Engineer: The target is a C-type lectin domain-containing protein from Ancylostoma ceylanicum.

Target sequence: MLAPDKSYLKFCDLRSWTSAKVVCEQQGGYLATPRSSSENTFIAALSANSGKEHWYSYLGWTWFGVYRDNVKPGTPWKLIDGTIAKYNNFNYGEPNNGYGDERCVNFKTNGYNINDHWNDYLCEKPAFYVCERNTCHDVPP

Starting binder: MRIWIPNEKAFDLAAKFLKKGIPATIEIDSERGRAVIYLRDVKEKDREEVRREAKKNGVRVVD

Modelled complex:
């Protein structure tokens, strides 16, 4: 018999990383936190199935629960609980801090192409987001 | 449709369904090492694909 303790939910409104974090916490969870390659790919795939994206849309990026405190060289990436991230899937050449204050991490996945590589980005920019949260103790028969 | 599966296989199988455009989500029991993949409103054209993929993973589909 299962007693589930984790589930995932994609949200289709656009929010800054910080606002998305607050929403996830209001739902009794937190921004989804990829801790393995399999979990990372699943979260990226879930994020792509919004139904609201077009092949020519520039909106489709998805926040998840990885950030850094500042952009100083050597500053570690942290999980949403403040611990140091051991797993990462940054693309070759990333993180690059391309716009000067890229402290948050997203997938550049849209509804047509799943991309599970990590991209550092400006935390104030709007994107979709995925929450993970505790589920009820009830188990489907 | 539901698929009961070990945690270590759940993410990969659910991701495979999502990549094929088959809506899926999961619930995980970390303590017991088990998960369930929920496939709601699976279209008729996709049902055999779901059963085939479950069979490849040594698990069966529960309606």
């Amino acid at each position: 018999m299962l007693a589930p303790d984790k589930s995932y939910l994609k949200f289709c409104d656009l929010r800054s990383w910080t606002s998305a974090k607050v929403v996830c916490e209001q739902q009794g969870g937190y921004l989804a936190t990829p801790r393995s390659s399999s979990e990372n790919t699943f979260i990226a795939a879930l994020s792509a199935n919004s139904g609201k994206e077009h092949w020519y849309s520039y909106l489709g990026w998805t926040w998840f629960g990885v950030y850094r405190d500042n952009v100083k060289p050597g500053t570690p990436w942290k999980l949403i609980d403040g611990t140091i991230a051991k797993y990462n899937n940054f693309n070759y050449g990333e993180p690059n801090n391309g716009y000067g204050d890229e402290r948050c991490v997203n997938f550049k996945t849209n509804g047509y192409n799943i991309n599970d590589h990590w991209n550092d980005y400006l935390c104030e920019k709007p994107a979709f987001y995925v929450c993970e949260r505790n589920t009820c103790h009830d188990v489907p028969p | 449709m539901r698929i009961w599966i070990p945690n270590e296989k759940a993410f990969d199988l659910a991701a495979k369904f999502l990549k094929k455009g088959i809506p899926a989500t999961i619930e995980i029991d970390s303590e017991r090492g088990r998960a369930v993949i929920y496939l709601r409103d699976v279209k008729e054209k996709d049902r055999e694909e779901v059963r085939r993929e479950a069979k490849k993973n040594g698990v069966r589909v529960v309606d």

Analyst: All structures and binding effects here are computed, not measured.

Engineer: What does G21T/I26T do? The binder's loop residue G21 grazes target N49, while I26, in strand 2, rests on target F42.

Analyst: It is predicted to diminish binding sharply, leaving no reliable pose. Threonine may be too small and polar to cover F42, though G21T could also contribute.

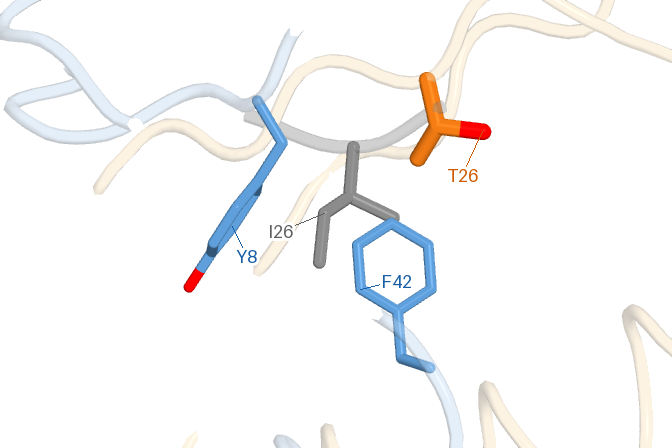
I26T overlaid on the parent's pose near target Y8 and F42, with the old side chain gray, the new orange and target residues blue. Dashes in these pictures mark polar contacts in a single prediction; the text counts only contacts that most of the models share.

Engineer: And A24E/E27D/A35K? Loop residue A24 brushes target L46, E27 in strand 2 lies against target P4, and A35 in strand 3 has no stable contact.

Analyst: Predicted binding falls steeply, and the binder's placement becomes uncertain. A charge beside hydrophobic L46 or a shorter reach toward P4 could be responsible.

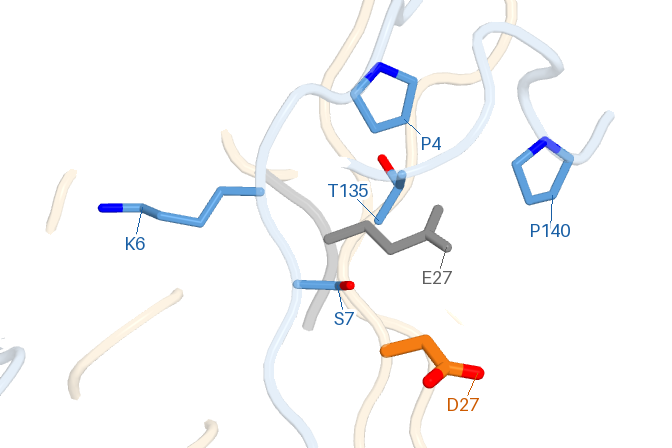
E27D overlaid on the parent's pose near target P4, K6 and S7.

Engineer: What about R2F/A35V? Neither R2, in strand 1, nor A35 consistently touches the target.

Analyst: The mutant is predicted to diminish binding greatly, with no dependable docking. The contacts don't explain why.

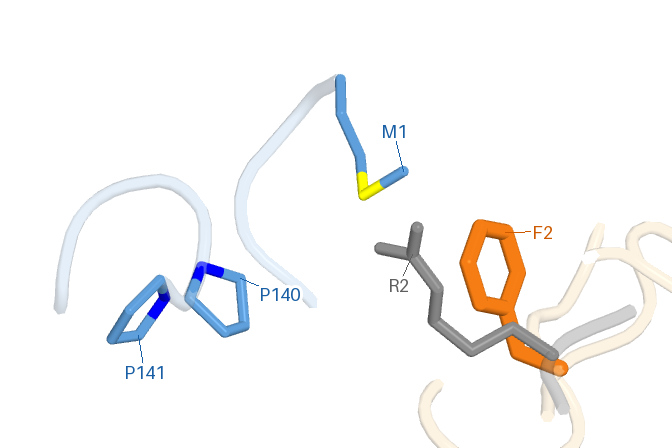
R2F with target M1, P140 and P141.

Engineer: In I28E/Y38E, strand 2's I28 packs against target K6 and pairs its backbone with D5 and K6. Y38, in strand 3, lacks a steady contact.

Analyst: A large loss of binding is predicted, with no clear pose. Glutamate favors strands less than isoleucine or tyrosine, so these mutations may unsettle the sheet that pairs with the target.

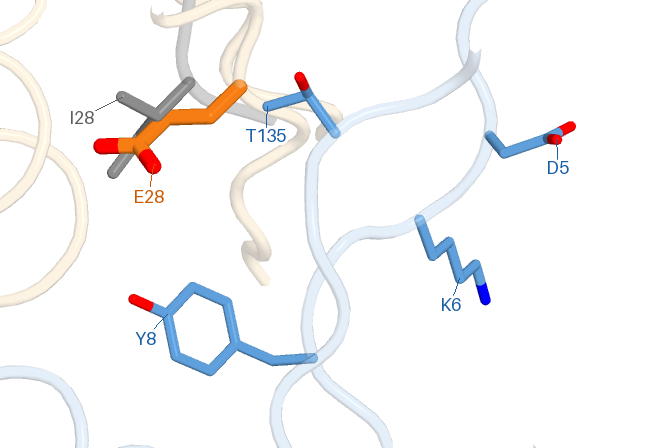
I28E with target D5, K6 and Y8.

Engineer: How does R2L/A24L/A35W fare? Of these, only A24 reaches the target, skimming L46.

Analyst: It should diminish binding severely, according to the prediction, and no trustworthy pose emerges. Larger side chains replacing the alanines might crowd the binder's fold.

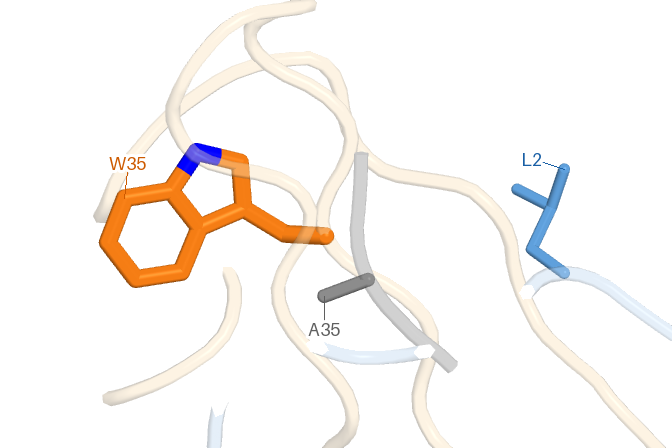
A35W with target L2.

Engineer: Consider W4V/S30R. W4 in strand 1 covers target L2, and loop residue S30 hydrogen-bonds to target D5 through backbone and side chain.

Analyst: This is predicted to diminish binding. V4 loses L2, and R30 keeps only the backbone bond while nearing the target's positive K6. The binder shifts, losing its E27–P4, I28–D5 and D29–L2 contacts with the target. Lost packing and charge repulsion are both plausible causes.

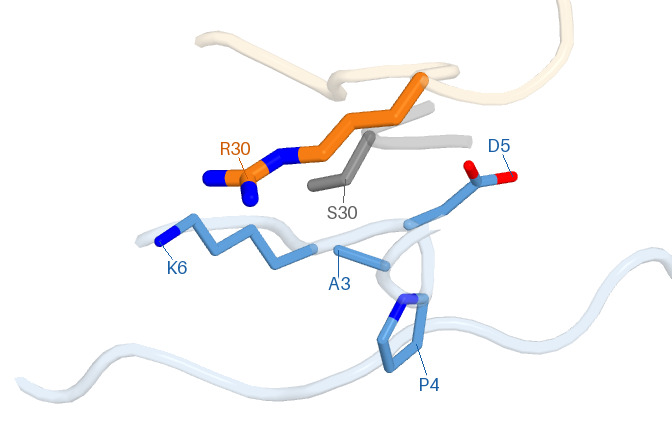
S30R with target A3, P4, D5 and K6.

Engineer: And R2Y/A15V/A35D? A15, in helix 1, sits against target T41 and F42; the others have no regular target partner.

Analyst: Binding is predicted to diminish. V15 keeps those contacts and Y2 and D35 gain none, but binder D29 loses target L2 and A3. Valine's bulk might nudge the binder, though nothing isolates it.

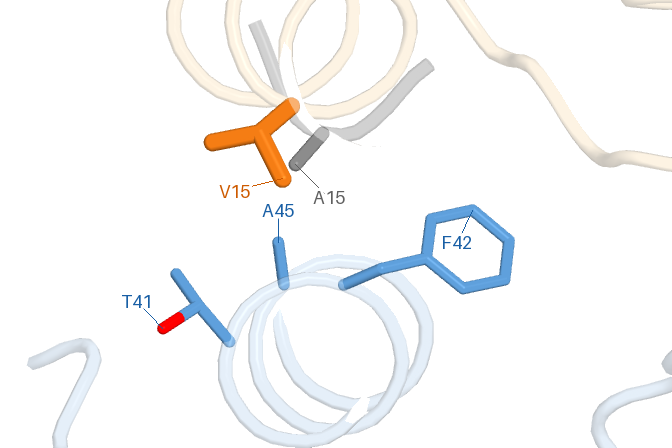
A15V with target T41, F42 and A45.

Engineer: What of F11Y/I26L/E31K? F11 in helix 1 nestles among target Y8, S38, E39 and F42. I26 meets F42, and loop residue E31 has no lasting contact.

Analyst: The combination is predicted to boost binding and becomes the parent sequence. Y11 retains the packing and adds a hydrogen bond to Y8, L26 still covers F42, and K31 grazes target D5. The added hydroxyl is a likely contributor, but the three mutations share the credit.

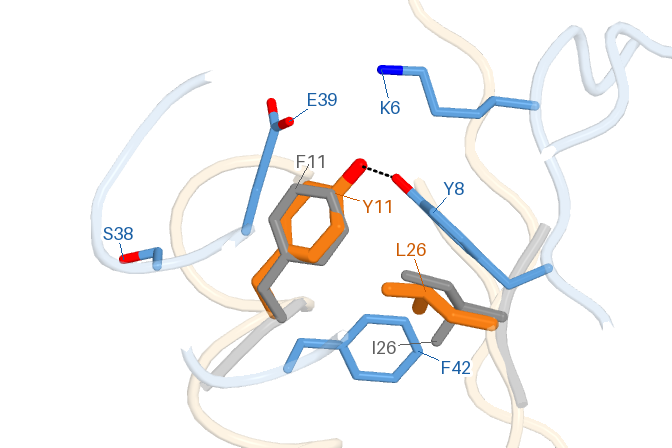
F11Y and I26L with target Y8, S38, E39 and F42.

Engineer: From there, D12N/K31R/A35S? D12 in helix 1 hydrogen-bonds to target S38, K31 skims D5, and A35 has no target partner.

Analyst: The prediction is diminished binding, with a shifted pose. N12 only brushes S38, R31 grazes target M1 and L2, and S35 gains nothing. Neutral asparagine may accept serine's hydrogen bond less well than aspartate.

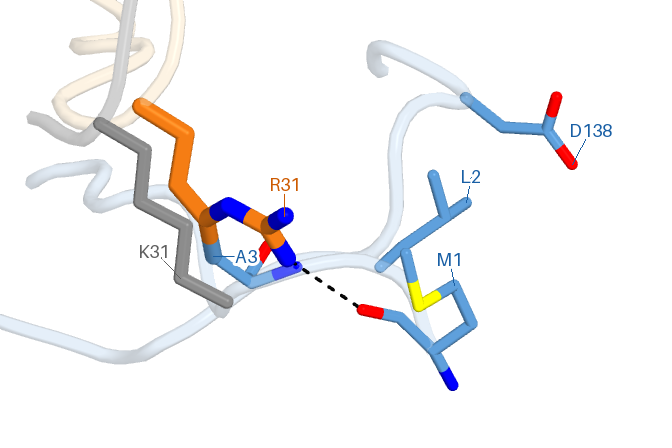
K31R with target M1, L2 and A3.

Engineer: E8S/Y11F/L18K all lie in helix 1. E8 lacks a steady contact, Y11 packs around and bonds to target Y8, and L18 lies on target F42, A45 and L46.

Analyst: Predicted binding drops drastically, and the pose is unresolved. The starting binder docks with F11, so I suspect mainly lysine's charge on that hydrophobic patch.

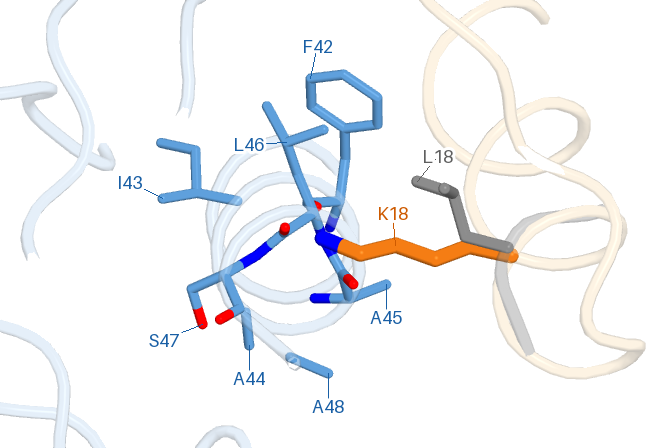
L18K overlaid on the parent's pose near target F42, A45 and L46.

Engineer: What happens with T25N/E27L in strand 2? T25 just reaches target Y8, and E27 rests on P4.

Analyst: These mutations are predicted to boost binding and join the parent sequence. N25 hydrogen-bonds to Y8's backbone and packs against target L46, while L27 stays on P4. The amide may anchor the strand, and leucine probably suits proline's nonpolar ring; their separate effects are unknown.

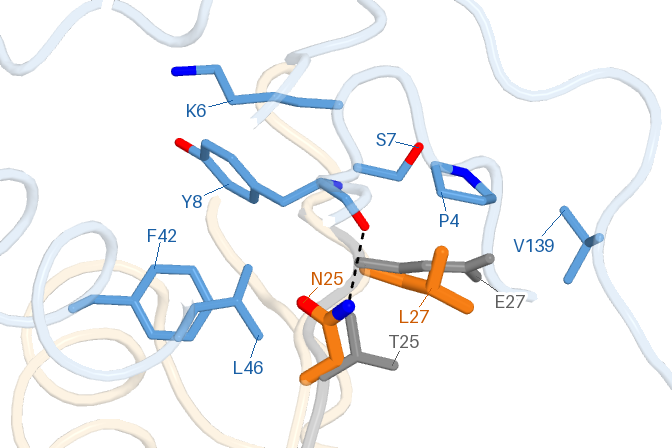
E27L and T25N with target P4, Y8 and L46.

Engineer: And K16L/E53Q/V62T, in helix 1, helix 2 and the tail? None holds a target contact.

Analyst: Predicted binding is essentially unchanged, so the parent sequence stays. The replacements also make no steady contacts, which probably explains it.

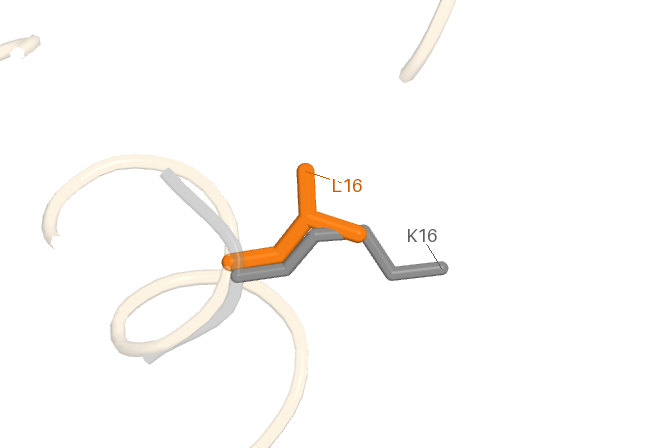
K16L, with no target residue close enough to draw.

Engineer: How about A15M/G21Q/K31H? A15 meets target T41 and F42, G21 now has no stable contact, and K31 brushes D5.

Analyst: Expect greatly diminished binding, with no convincing pose. Methionine may not fit alanine's space, or the loop may need glycine's flexibility.

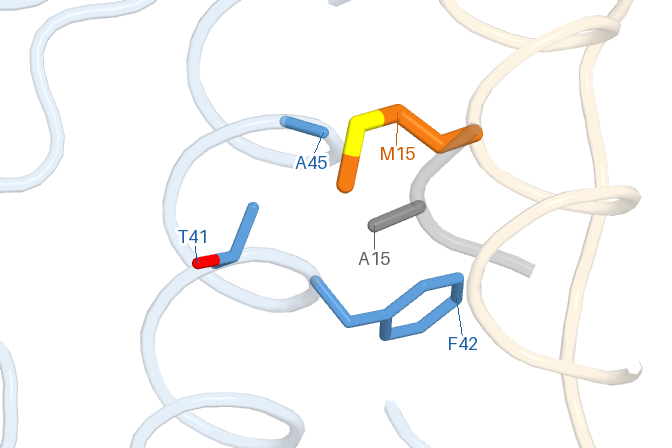
A15M with target T41, F42 and A45.

Engineer: And K16L/V61Y? Neither K16 nor the tail's V61 engages the target.

Analyst: The prediction shows about the same binding, and the mutant isn't kept. L16 and Y61 apparently remain outside the interface too.

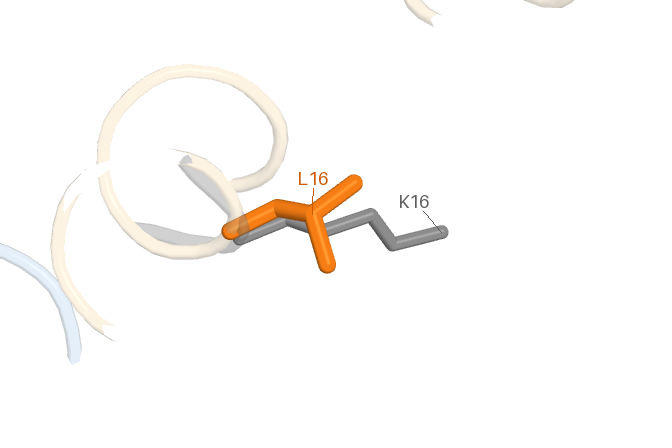
K16L, with no target residue within drawing range.

Engineer: What does L26Y/D29I/S30K do? L26 covers target F42. D29, in strand 2, packs on target L2 and A3 and bonds to A3's backbone, but sits near negative D5. S30 bonds to D5.

Analyst: It is predicted to diminish binding substantially. The binder repositions: Y26 moves to target P140, L27 leaves P4 for F42, I29 pairs with K6, and K30 only grazes P4 and D5. Binder W4 loses L2, and N25 its bond to Y8. The strand appears to slip out of register, perhaps because its polar anchors are gone.

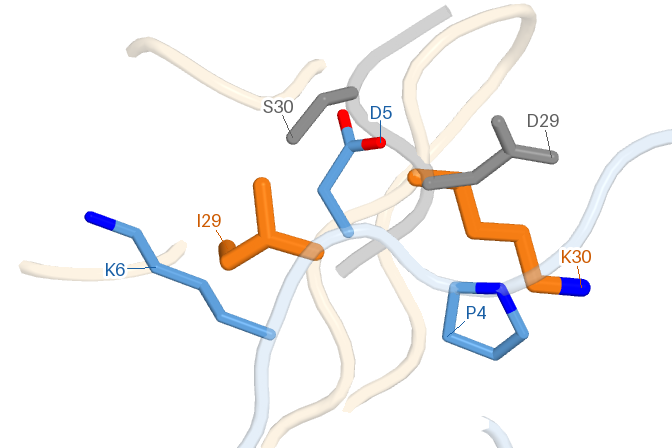
D29I and S30K near target P4, D5 and K6, with the old binder overlaid on the new pose.

Engineer: And D12N/A15E/N25G? D12 bonds to target S38, A15 packs against T41 and F42, and N25 holds Y8's backbone and L46.

Analyst: Computed binding diminishes heavily, with no credible pose. The mutant alters two hydrogen-bonding residues and puts a charge beside F42, any of which could hurt.

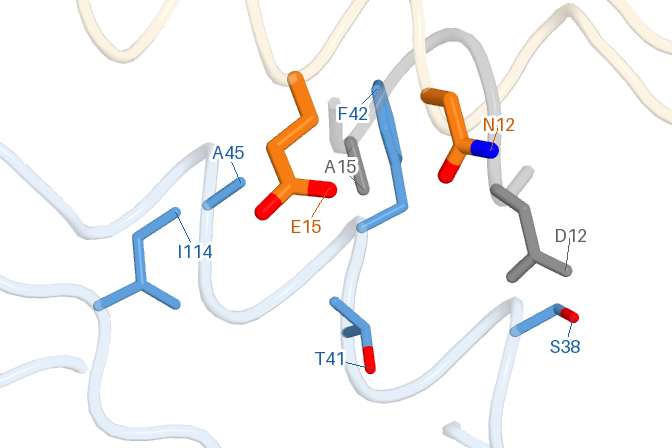
A15E and D12N with target S38, T41 and F42.

Engineer: Which design is best overall?

Analyst: The one carrying F11Y/T25N/I26L/E27L/E31K, with a confidently modelled interface and far better predicted binding than the start.

Final binder: MRIWIPNEKAYDLAAKFLKKGIPANLLIDSKRGRAVIYLRDVKEKDREEVRREAKKNGVRVVD

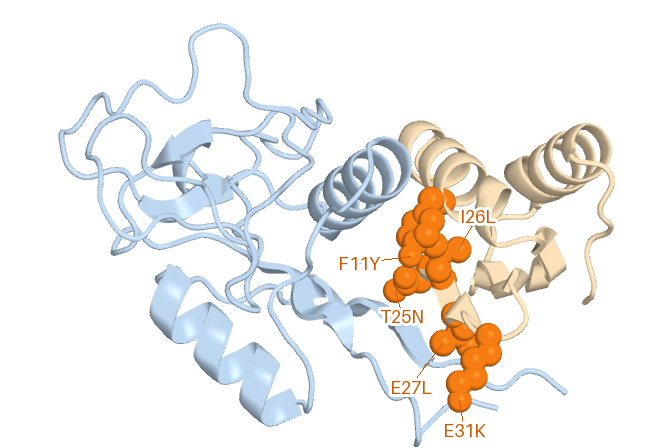
The final complex, target pale blue and binder pale orange, with side chains differing from the start as orange spheres.

Engineer: What does this target want from a binder?

Analyst: The predictions favor hydrophobic cover around target F42, from binder Y11, A14, L18, L26 and a small A15. They also favor a strand along the target's N-terminal segment, with I28 pairing to D5 and K6, L27 on P4, and W4 and V36 covering L2. Polar anchors complete the fit: binder Y11 and N25 to Y8, D12 to S38, D29 to A3, and S30 to D5.

Since mutations come in groups, the cautions are inferences. Avoid charge at binder positions 15, 18 and 28, extra bulk at 15, threonine or tyrosine at 26, and long positive side chains at 30. Positions 16, 53, 61 and 62 look tolerant, but every mutant altering R2 or A35 has lower predicted binding, so lacking a contact doesn't make a position safe to change.